# Designing a minibinder for an Aurunvirus virion structural protein

The target is a virion structural protein from Aurunvirus.

Target sequence: MSIYPVNKFKSSIHPAISISASSPTVIWDDAEVDGVNSYGLVTSLICSNKTSTPRKYSLILEKNTTSGTNSAFLLYEVTIPANTAFEVIQGNKFVLKDGDRLKAYSDAVAGTTAGVVDVTISYVVHIPPSA

Starting binder: SRAALERIIRRTRRLLRRAKSKRNRQWLTALLNKYLRARSRDDDAAFQRIKANFGERLERVAREVAAENHQ

The two are predicted to dock like this:
């Protein structure tokens, strides 16, 4: 147990994310935070379209409440141009708490079922001191 | 596995019932809730990450709980 705050700098890579809105890829979950007063601060979330045509990308924040799980789209069918990347974090960073998940999916190239958008997320896990 | 998850949930609940300090009770409650969410989501990968991230601390907290109950 620490008497000082702890910041852990982390990232994860999620290649070829889900093309299914009903089964999106979990790109961050609460296994990363330590207890009720710990939180994750997302500093960068890069979505890369590896195809020669535009792709639509969706990002979902899921929160766990006393009445059940609530979800909302942070981004819904946002276009990522061909062969390029999109940075989701535009100055204001997302705070993620115990119980939260971030989930993402994209559309597919017509006639295919392969995932074509890669997601990289960078974040800090803050653990407050035990006072 | 599901059996391992059920065992750690039972252990975490037992420790929480015995814990006396506010700090240990709060932490054990949060850990228990993480495992319960992993169970509810049928998410073995999340279970394994929770175990990897917090297993060592759980053993330290278990020793603290034992000490609290002998004081």
């Amino acid at each position: 147990m620490s008497i000082y705050p702890v910041n852990k700098f982390k990232s994860s890579i999620h290649p070829a994310i889900s093309i299914s809105a009903s089964s999106p890829t979990v790109i961050w979950d609460d296994a990363e935070v330590d207890g009720v007063n710990s939180y994750g601060l997302v500093t960068s979330l890069i979505c890369s379209n590896k195809t020669s045509t535009p792709r639509k990308y969706s990002l979902i924040l899921e929160k766990n409440t006393t009445s059940g799980t609530n979800s909302a789209f942070l981004l819904y069918e946002v276009t990522i141009p061909a062969n390029t990347a999109f940075e989701v974090i535009q100055g204001n960073k997302f705070v993620l708490k115990d119980g939260d998940r971030l989930k993402a999916y994209s559309d597919a190239v017509a006639g295919t079922t392969a995932g074509v958008v890669d997601v990289t997320i960078s974040y800090v896990v803050h653990i407050p001191p035990s006072a | 596995s599901r059996a391992a998850l059920e065992r750690i949930i039972r252990r975490t609940r037992r420790l929480l019932r015995r814990a006396k300090s506010k700090r240990n009770r709060q932490w054990l409650t949060a850990l228990l809730n993480k495992y319960l969410r992993a169970r509810s989501r049928d998410d073995d990968a999340a279970f394994q990450r929770i175990k990897a991230n917090f297993g060592e601390r759980l053993e330290r907290v278990a020793r603290e709980v034992a000490a609290e109950n002998h004081q």

All structures and binding outcomes here are predictions drawn from modelled interfaces, not measurements.

## Helix 3 and the target's acidic loop

The first trial is Gln26Glu+Ala46Phe, and this variant shows greatly improved predicted binding. In helix 3 of the binder, Ala46 only grazes the target's Asp29 and Ala31, whereas Phe46 lies against Asp29, Asp30 and Ala31, part of a loop rich in acidic residues. In helix 2, Gln26 has no lasting contact with the target, and Glu26 just brushes target Val36. The broad ring plausibly covers surface that a methyl group cannot reach, but the replacements arrive together, so neither can claim the gain alone. Both are kept, and this design becomes the parent, the best so far and the basis for the next comparison.

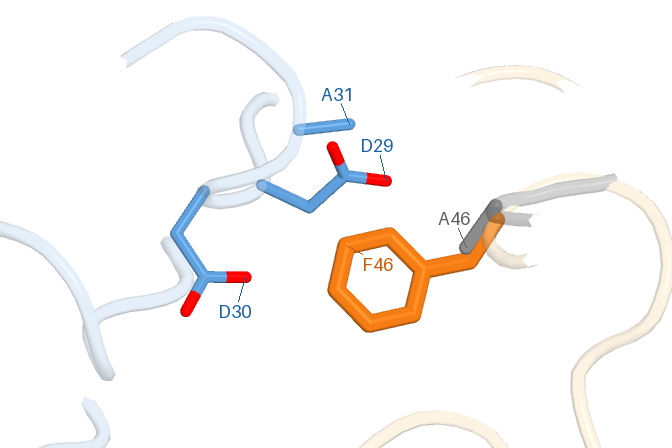
Ala46Phe beside target Asp29, Asp30 and Ala31, with the old side chain in gray, the new one in orange and target residues in blue. Each close-up shows one of several predicted models, with close polar atoms joined by dashes; the text goes by what most predictions agree on, which may be fewer bonds.

With Asn53Trp in place, predicted binding falls. The binder's Asn53 hydrogen-bonds to the backbone of target Ala31. Tryptophan bonds to the backbone of target Glu32 instead and rests against that residue and target Lys8. Elsewhere, binder Arg23 leaves target Met1, and binder Lys34 gains a salt bridge to target Asp30 while losing its packing against Asp98. The bulky indole may shift how the binder sits, at a cost its new contacts do not repay. The parent keeps Asn53.

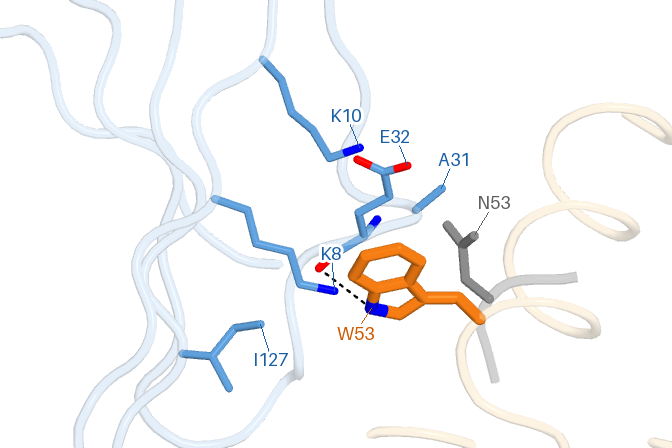
Asn53Trp with target residues including Lys8, Ala31 and Glu32.

With Phe54His, the prediction is that the binder may well bind more avidly. The binder's Phe54 simply leans on target Val33 and Asp34. Histidine still lies against Asp34, but also hydrogen-bonds to it and to the backbone of target Ala31 and Val33. Other contacts shift too: binder Arg23 moves from target Met1 to Ala131, and binder Asn53 settles against target Glu32. A ring with polar nitrogens seems to suit this loop, whose backbone and carboxylates offer bonds that a phenyl ring cannot make. His54 joins the parent.

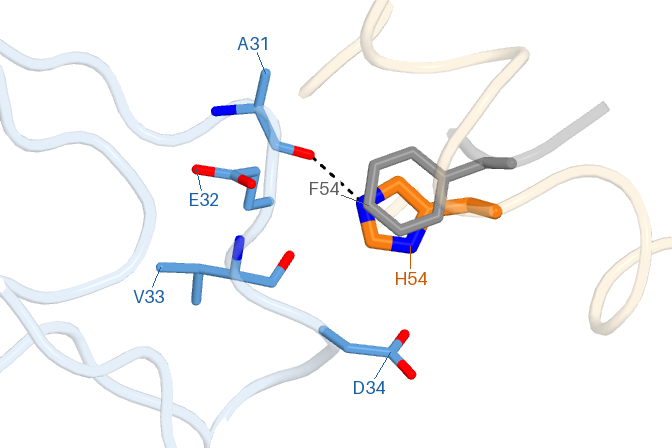
Phe54His with target Ala31, Glu32, Val33 and Asp34.

## The basic side chains of helix 2

The Lys34Arg variant shows sharply reduced predicted binding. The binder's Lys34 hydrogen-bonds to the backbone of target Asp30 and Val33 and forms a salt bridge with Asp98. Arginine retains all of this and adds packing and a salt bridge with Asp30, while binder Arg23 loses touch with target Ala131. These contacts do not explain so large a drop. One possibility is that the site fits lysine's compact ammonium group better than a wide, flat guanidinium. Lys34 stays.

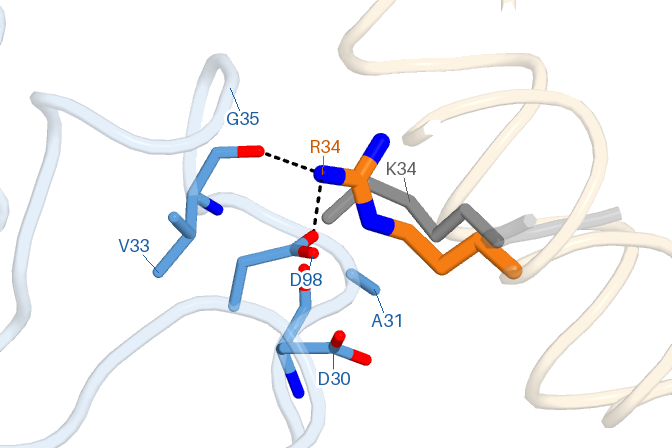
Lys34Arg with target residues including Asp30, Val33 and Asp98.

With Arg37Tyr in place, computed binding falls. The binder's Arg37 forms a salt bridge with target Asp30 and lies along Asn64. Tyrosine keeps the Asn64 contact, hydrogen-bonds to target Glu62 and meets target Arg101, which binder Arg41 no longer touches. The neutral ring cannot pair with the charge of Asp30, and its new contacts apparently fail to make up the difference. The parent is unchanged.

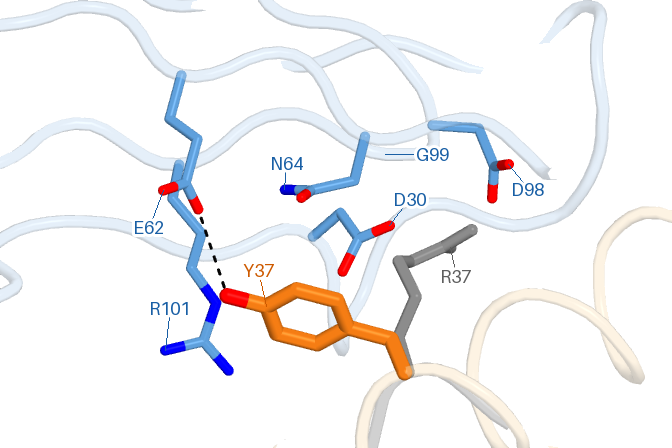
Arg37Tyr with target residues including Asp30, Glu62, Asn64 and Arg101.

## Around target Ala31 and Asp34, and out to the periphery

With Ile50Phe, the binder is expected to bind far less avidly. Either side chain sits against target Ala31, so the informative changes are in the neighbours. Binder His54 loses its hydrogen bonds to the backbone of target Ala31 and Val33, and binder Asn53 comes away from target Glu32. The larger ring probably props helix 3 away from the loop, and Ile50 is retained.

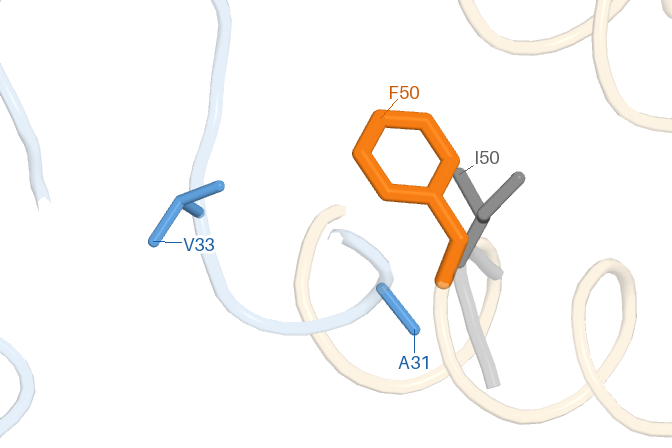
Ile50Phe with target Ala31 and Val33.

The Arg23Leu+Trp27Thr variant shows much weaker modelled binding. In the parent, Arg23 rests on the target's last residues, Ser130 and Ala131, and Trp27 hydrogen-bonds to target Asp34. Leu23 scarcely reaches Ala131, and Thr27 only skims target Val36. Binder His54 also loses its bond to Asp34, leaving that carboxylate without either ring as a hydrogen-bond partner. This is a likely cost, although the trial cannot divide the loss between the replacements. Neither is kept.

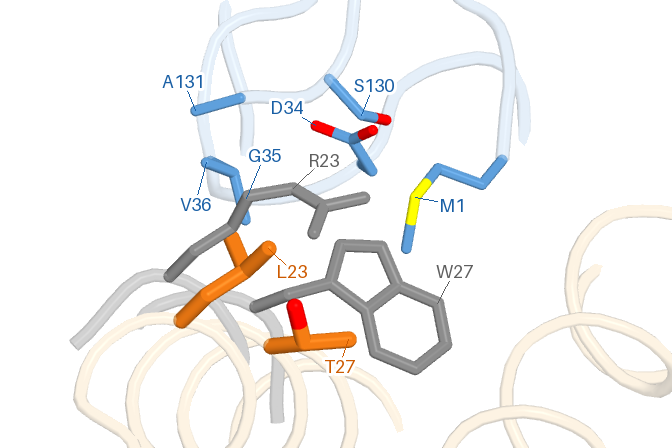
Arg23Leu+Trp27Thr with target residues including Asp34, Val36, Ser130 and Ala131.

With Gln48Arg in place, predicted binding rises. Neither side chain at this helix 3 position makes a persistent contact with the target, and the only change elsewhere is that binder Arg23 stops packing against target Ala131. The contacts therefore leave the gain unexplained. Extra positive charge might attract the acidic loop from a distance, or arginine might steady the helix, but both ideas are conjecture. Arg48 is carried into the new parent.

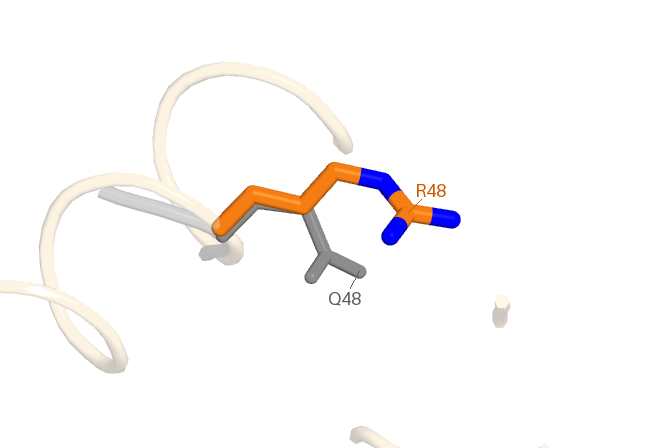
Gln48Arg, with no target residue near enough to be drawn.

## Helix 2, from the acidic loop to the target's C-terminus

With Lys34Asn, the binder is predicted to bind far less avidly. In the current parent, Lys34 bridges the charges of target Asp30 and Asp98 while bonding to the backbone of Asp30 and Val33. The variant cannot be placed reliably on the target, so its contacts are unknown. Asparagine is short and neutral, and presumably cannot do the same job. Since arginine also fares badly, the site appears to need lysine's shape as well as its charge, and the parent keeps it.

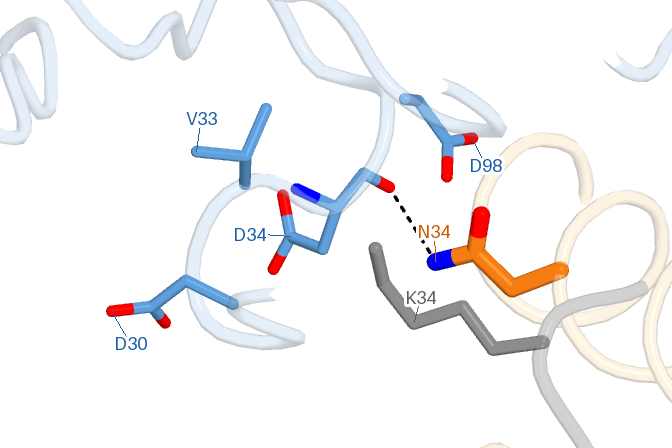
Lys34Asn with target Asp30, Val33, Asp34 and Asp98.

The Arg23Thr variant shows reduced predicted binding. In this parent, Arg23 hydrogen-bonds to the backbone of target Ser130 and Ala131. Threonine touches Ala131 but makes neither bond, and a new salt bridge between binder Arg37 and target Asp98 does not rescue it. Bonding to the end of the target chain seems to call for a long side chain with hydrogen-bond donors at its tip. Arg23 remains.

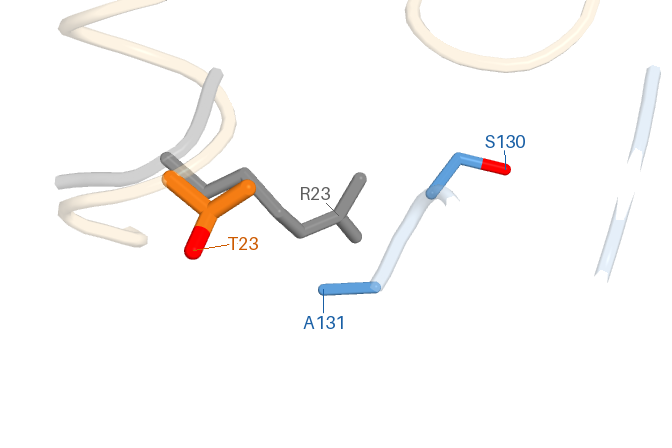
Arg23Thr with target Ser130 and Ala131.

## Opposite target Asp29 and Glu32

With Arg49Tyr in place, modelled binding falls steeply. The binder's Arg49 forms salt bridges with target Asp29 and Glu32 and lies across Ala31 between them. No trustworthy arrangement of the complex emerges for the variant, so tyrosine cannot be assigned any contacts. Losing a positive charge between two carboxylates is the likely problem, and the replacement is dropped.

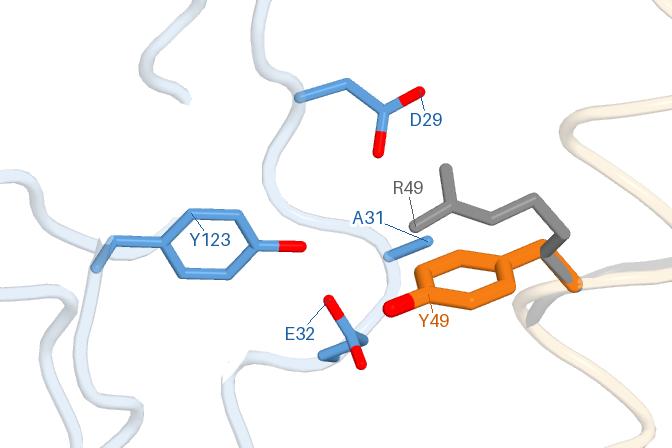
Arg49Tyr laid onto the parent's pose, with target Asp29, Ala31, Glu32 and Tyr123.

With Arg49Phe, the binder is expected to hold the target far less avidly. Its position on the target is again too uncertain to interpret. Like tyrosine, phenylalanine has no way to replace the salt bridges to target Asp29 and Glu32. A heavy loss with or without the hydroxyl points to what the rings share: they are neutral, and stiffer than arginine. The parent keeps Arg49.

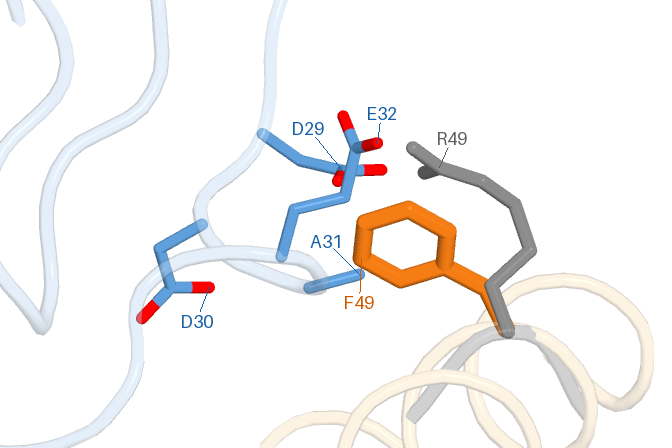
Arg49Phe laid onto the parent's pose, with target Asp29, Asp30, Ala31 and Glu32.

The Asn53Gln variant shows greatly reduced computed binding. Both amides rest against target Glu32, and binder Arg37 even gains a salt bridge to target Asp98, so the contacts offer no clear cause. Glutamine and tryptophan are both larger than asparagine, which hints that a short side chain fits best. Size cannot be the whole story, because the much bulkier tryptophan costs its own parent less. Asn53 stays.

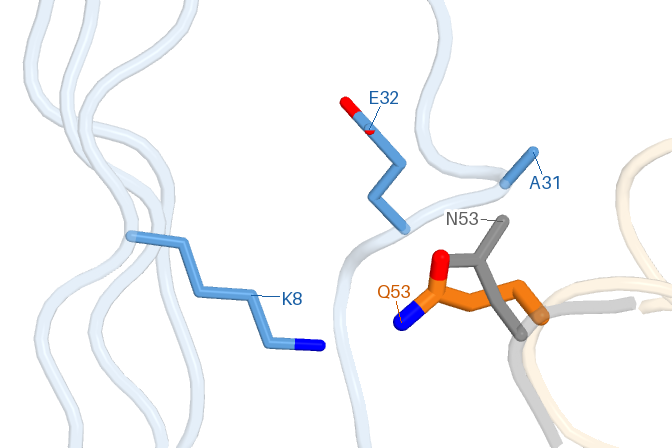
Asn53Gln with target Lys8, Ala31 and Glu32.

## Along the binding faces of both helices

With Arg23Ile+Glu26Met in place, predicted binding falls a long way. Ile23 touches target Ala131 but lacks arginine's backbone bonds to Ser130 and Ala131. Binder position 26 stays marginal: glutamate brushes target Val36, and methionine brushes Val36 and Asn37. The lost bonds echo the threonine result, but the larger drop could come from isoleucine, methionine or both. Neither enters the parent.

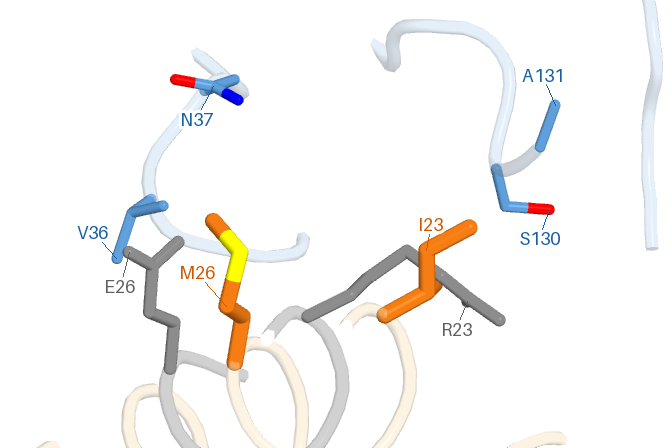
Arg23Ile+Glu26Met with target Val36, Asn37, Ser130 and Ala131.

With Trp27His+Arg49Leu, the binder is predicted to bind much less avidly. Leu49 preserves arginine's contact with target Ala31 but not the salt bridges to Asp29 and Glu32. His27 lies against target Val36 instead of bonding to Asp34 as tryptophan does, and binder His54 loses its own bond to Asp34. That bond disappears in both trials that replace Trp27, suggesting that the indole helps to position the carboxylate. Either replacement could account for the drop, and both are discarded.

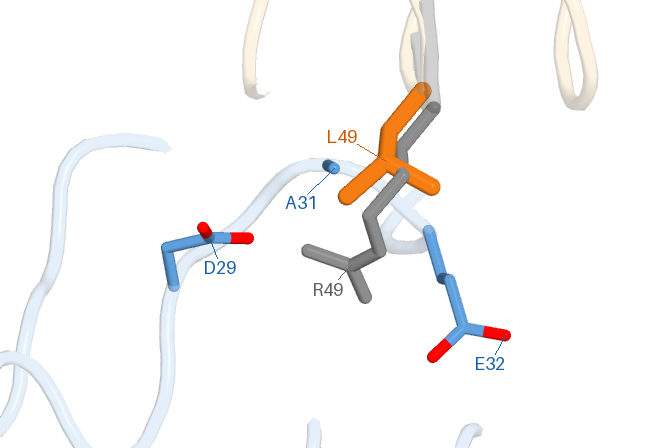
Arg49Leu with target Asp29, Ala31 and Glu32.

The Arg37Ser variant shows weaker predicted binding. Serine makes no sustained contact with the target, giving up arginine's salt bridge to target Asp30 and its packing against Asn64. Tyrosine keeps that packing and still loses ground, so the missing charge is the likeliest common cause. The parent stands.

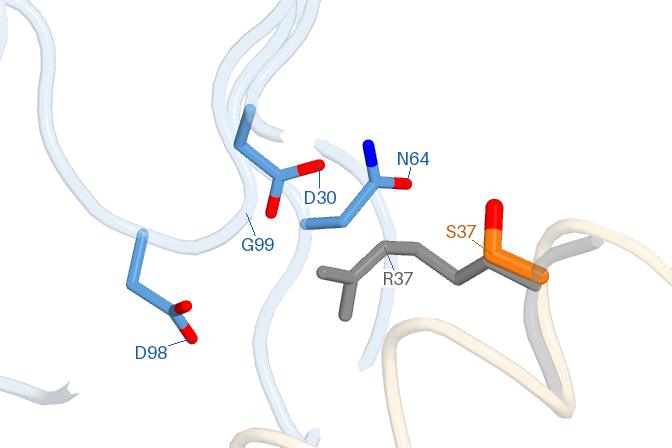
Arg37Ser with target Asp30, Asn64, Asp98 and Gly99.

## The interface as a whole

The best design is Gln26Glu+Ala46Phe+Gln48Arg+Phe54His. It is predicted to bind far better than the starting binder, and its interface is modelled with confidence.

Final binder: SRAALERIIRRTRRLLRRAKSKRNREWLTALLNKYLRARSRDDDAFFRRIKANHGERLERVAREVAAENHQ

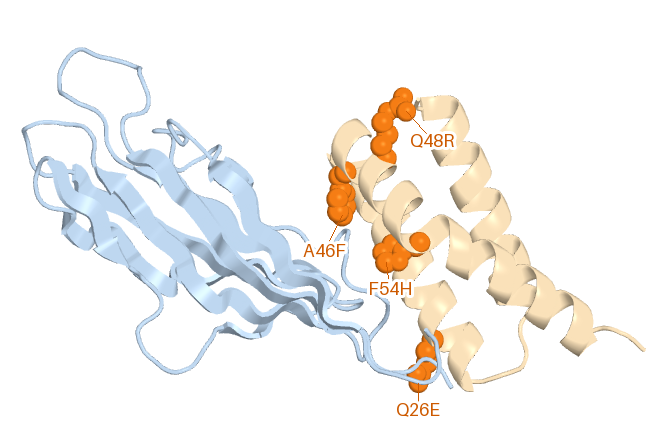
The final complex, with the target in pale blue, the binder in pale orange and the side chains that differ from the start as orange spheres.

The predictions favor a binder that meets the target's loop from Asp29 to Asp34 with positive charges and well-placed hydrogen bonds. They most strongly favor lysine at binder position 34, for the loop backbone and target Asp30 and Asp98, and arginine at 49, for target Asp29 and Glu32. Arginine is also preferred at binder position 37, facing target Asp30, and at 23, reaching the target's C-terminus. At binder position 48 it helps without steady contact.

Rings are favored at particular binder positions: histidine at 54 for its hydrogen bonds and, on the evidence of paired replacements only, tryptophan at 27 and phenylalanine at 46, the latter together with Glu26. The predictions argue against enlarging the binder's Ile50 or Asn53, against neutral replacements for its Arg23, Lys34, Arg37 or Arg49, and against assuming that a conservative replacement such as Lys34Arg is harmless.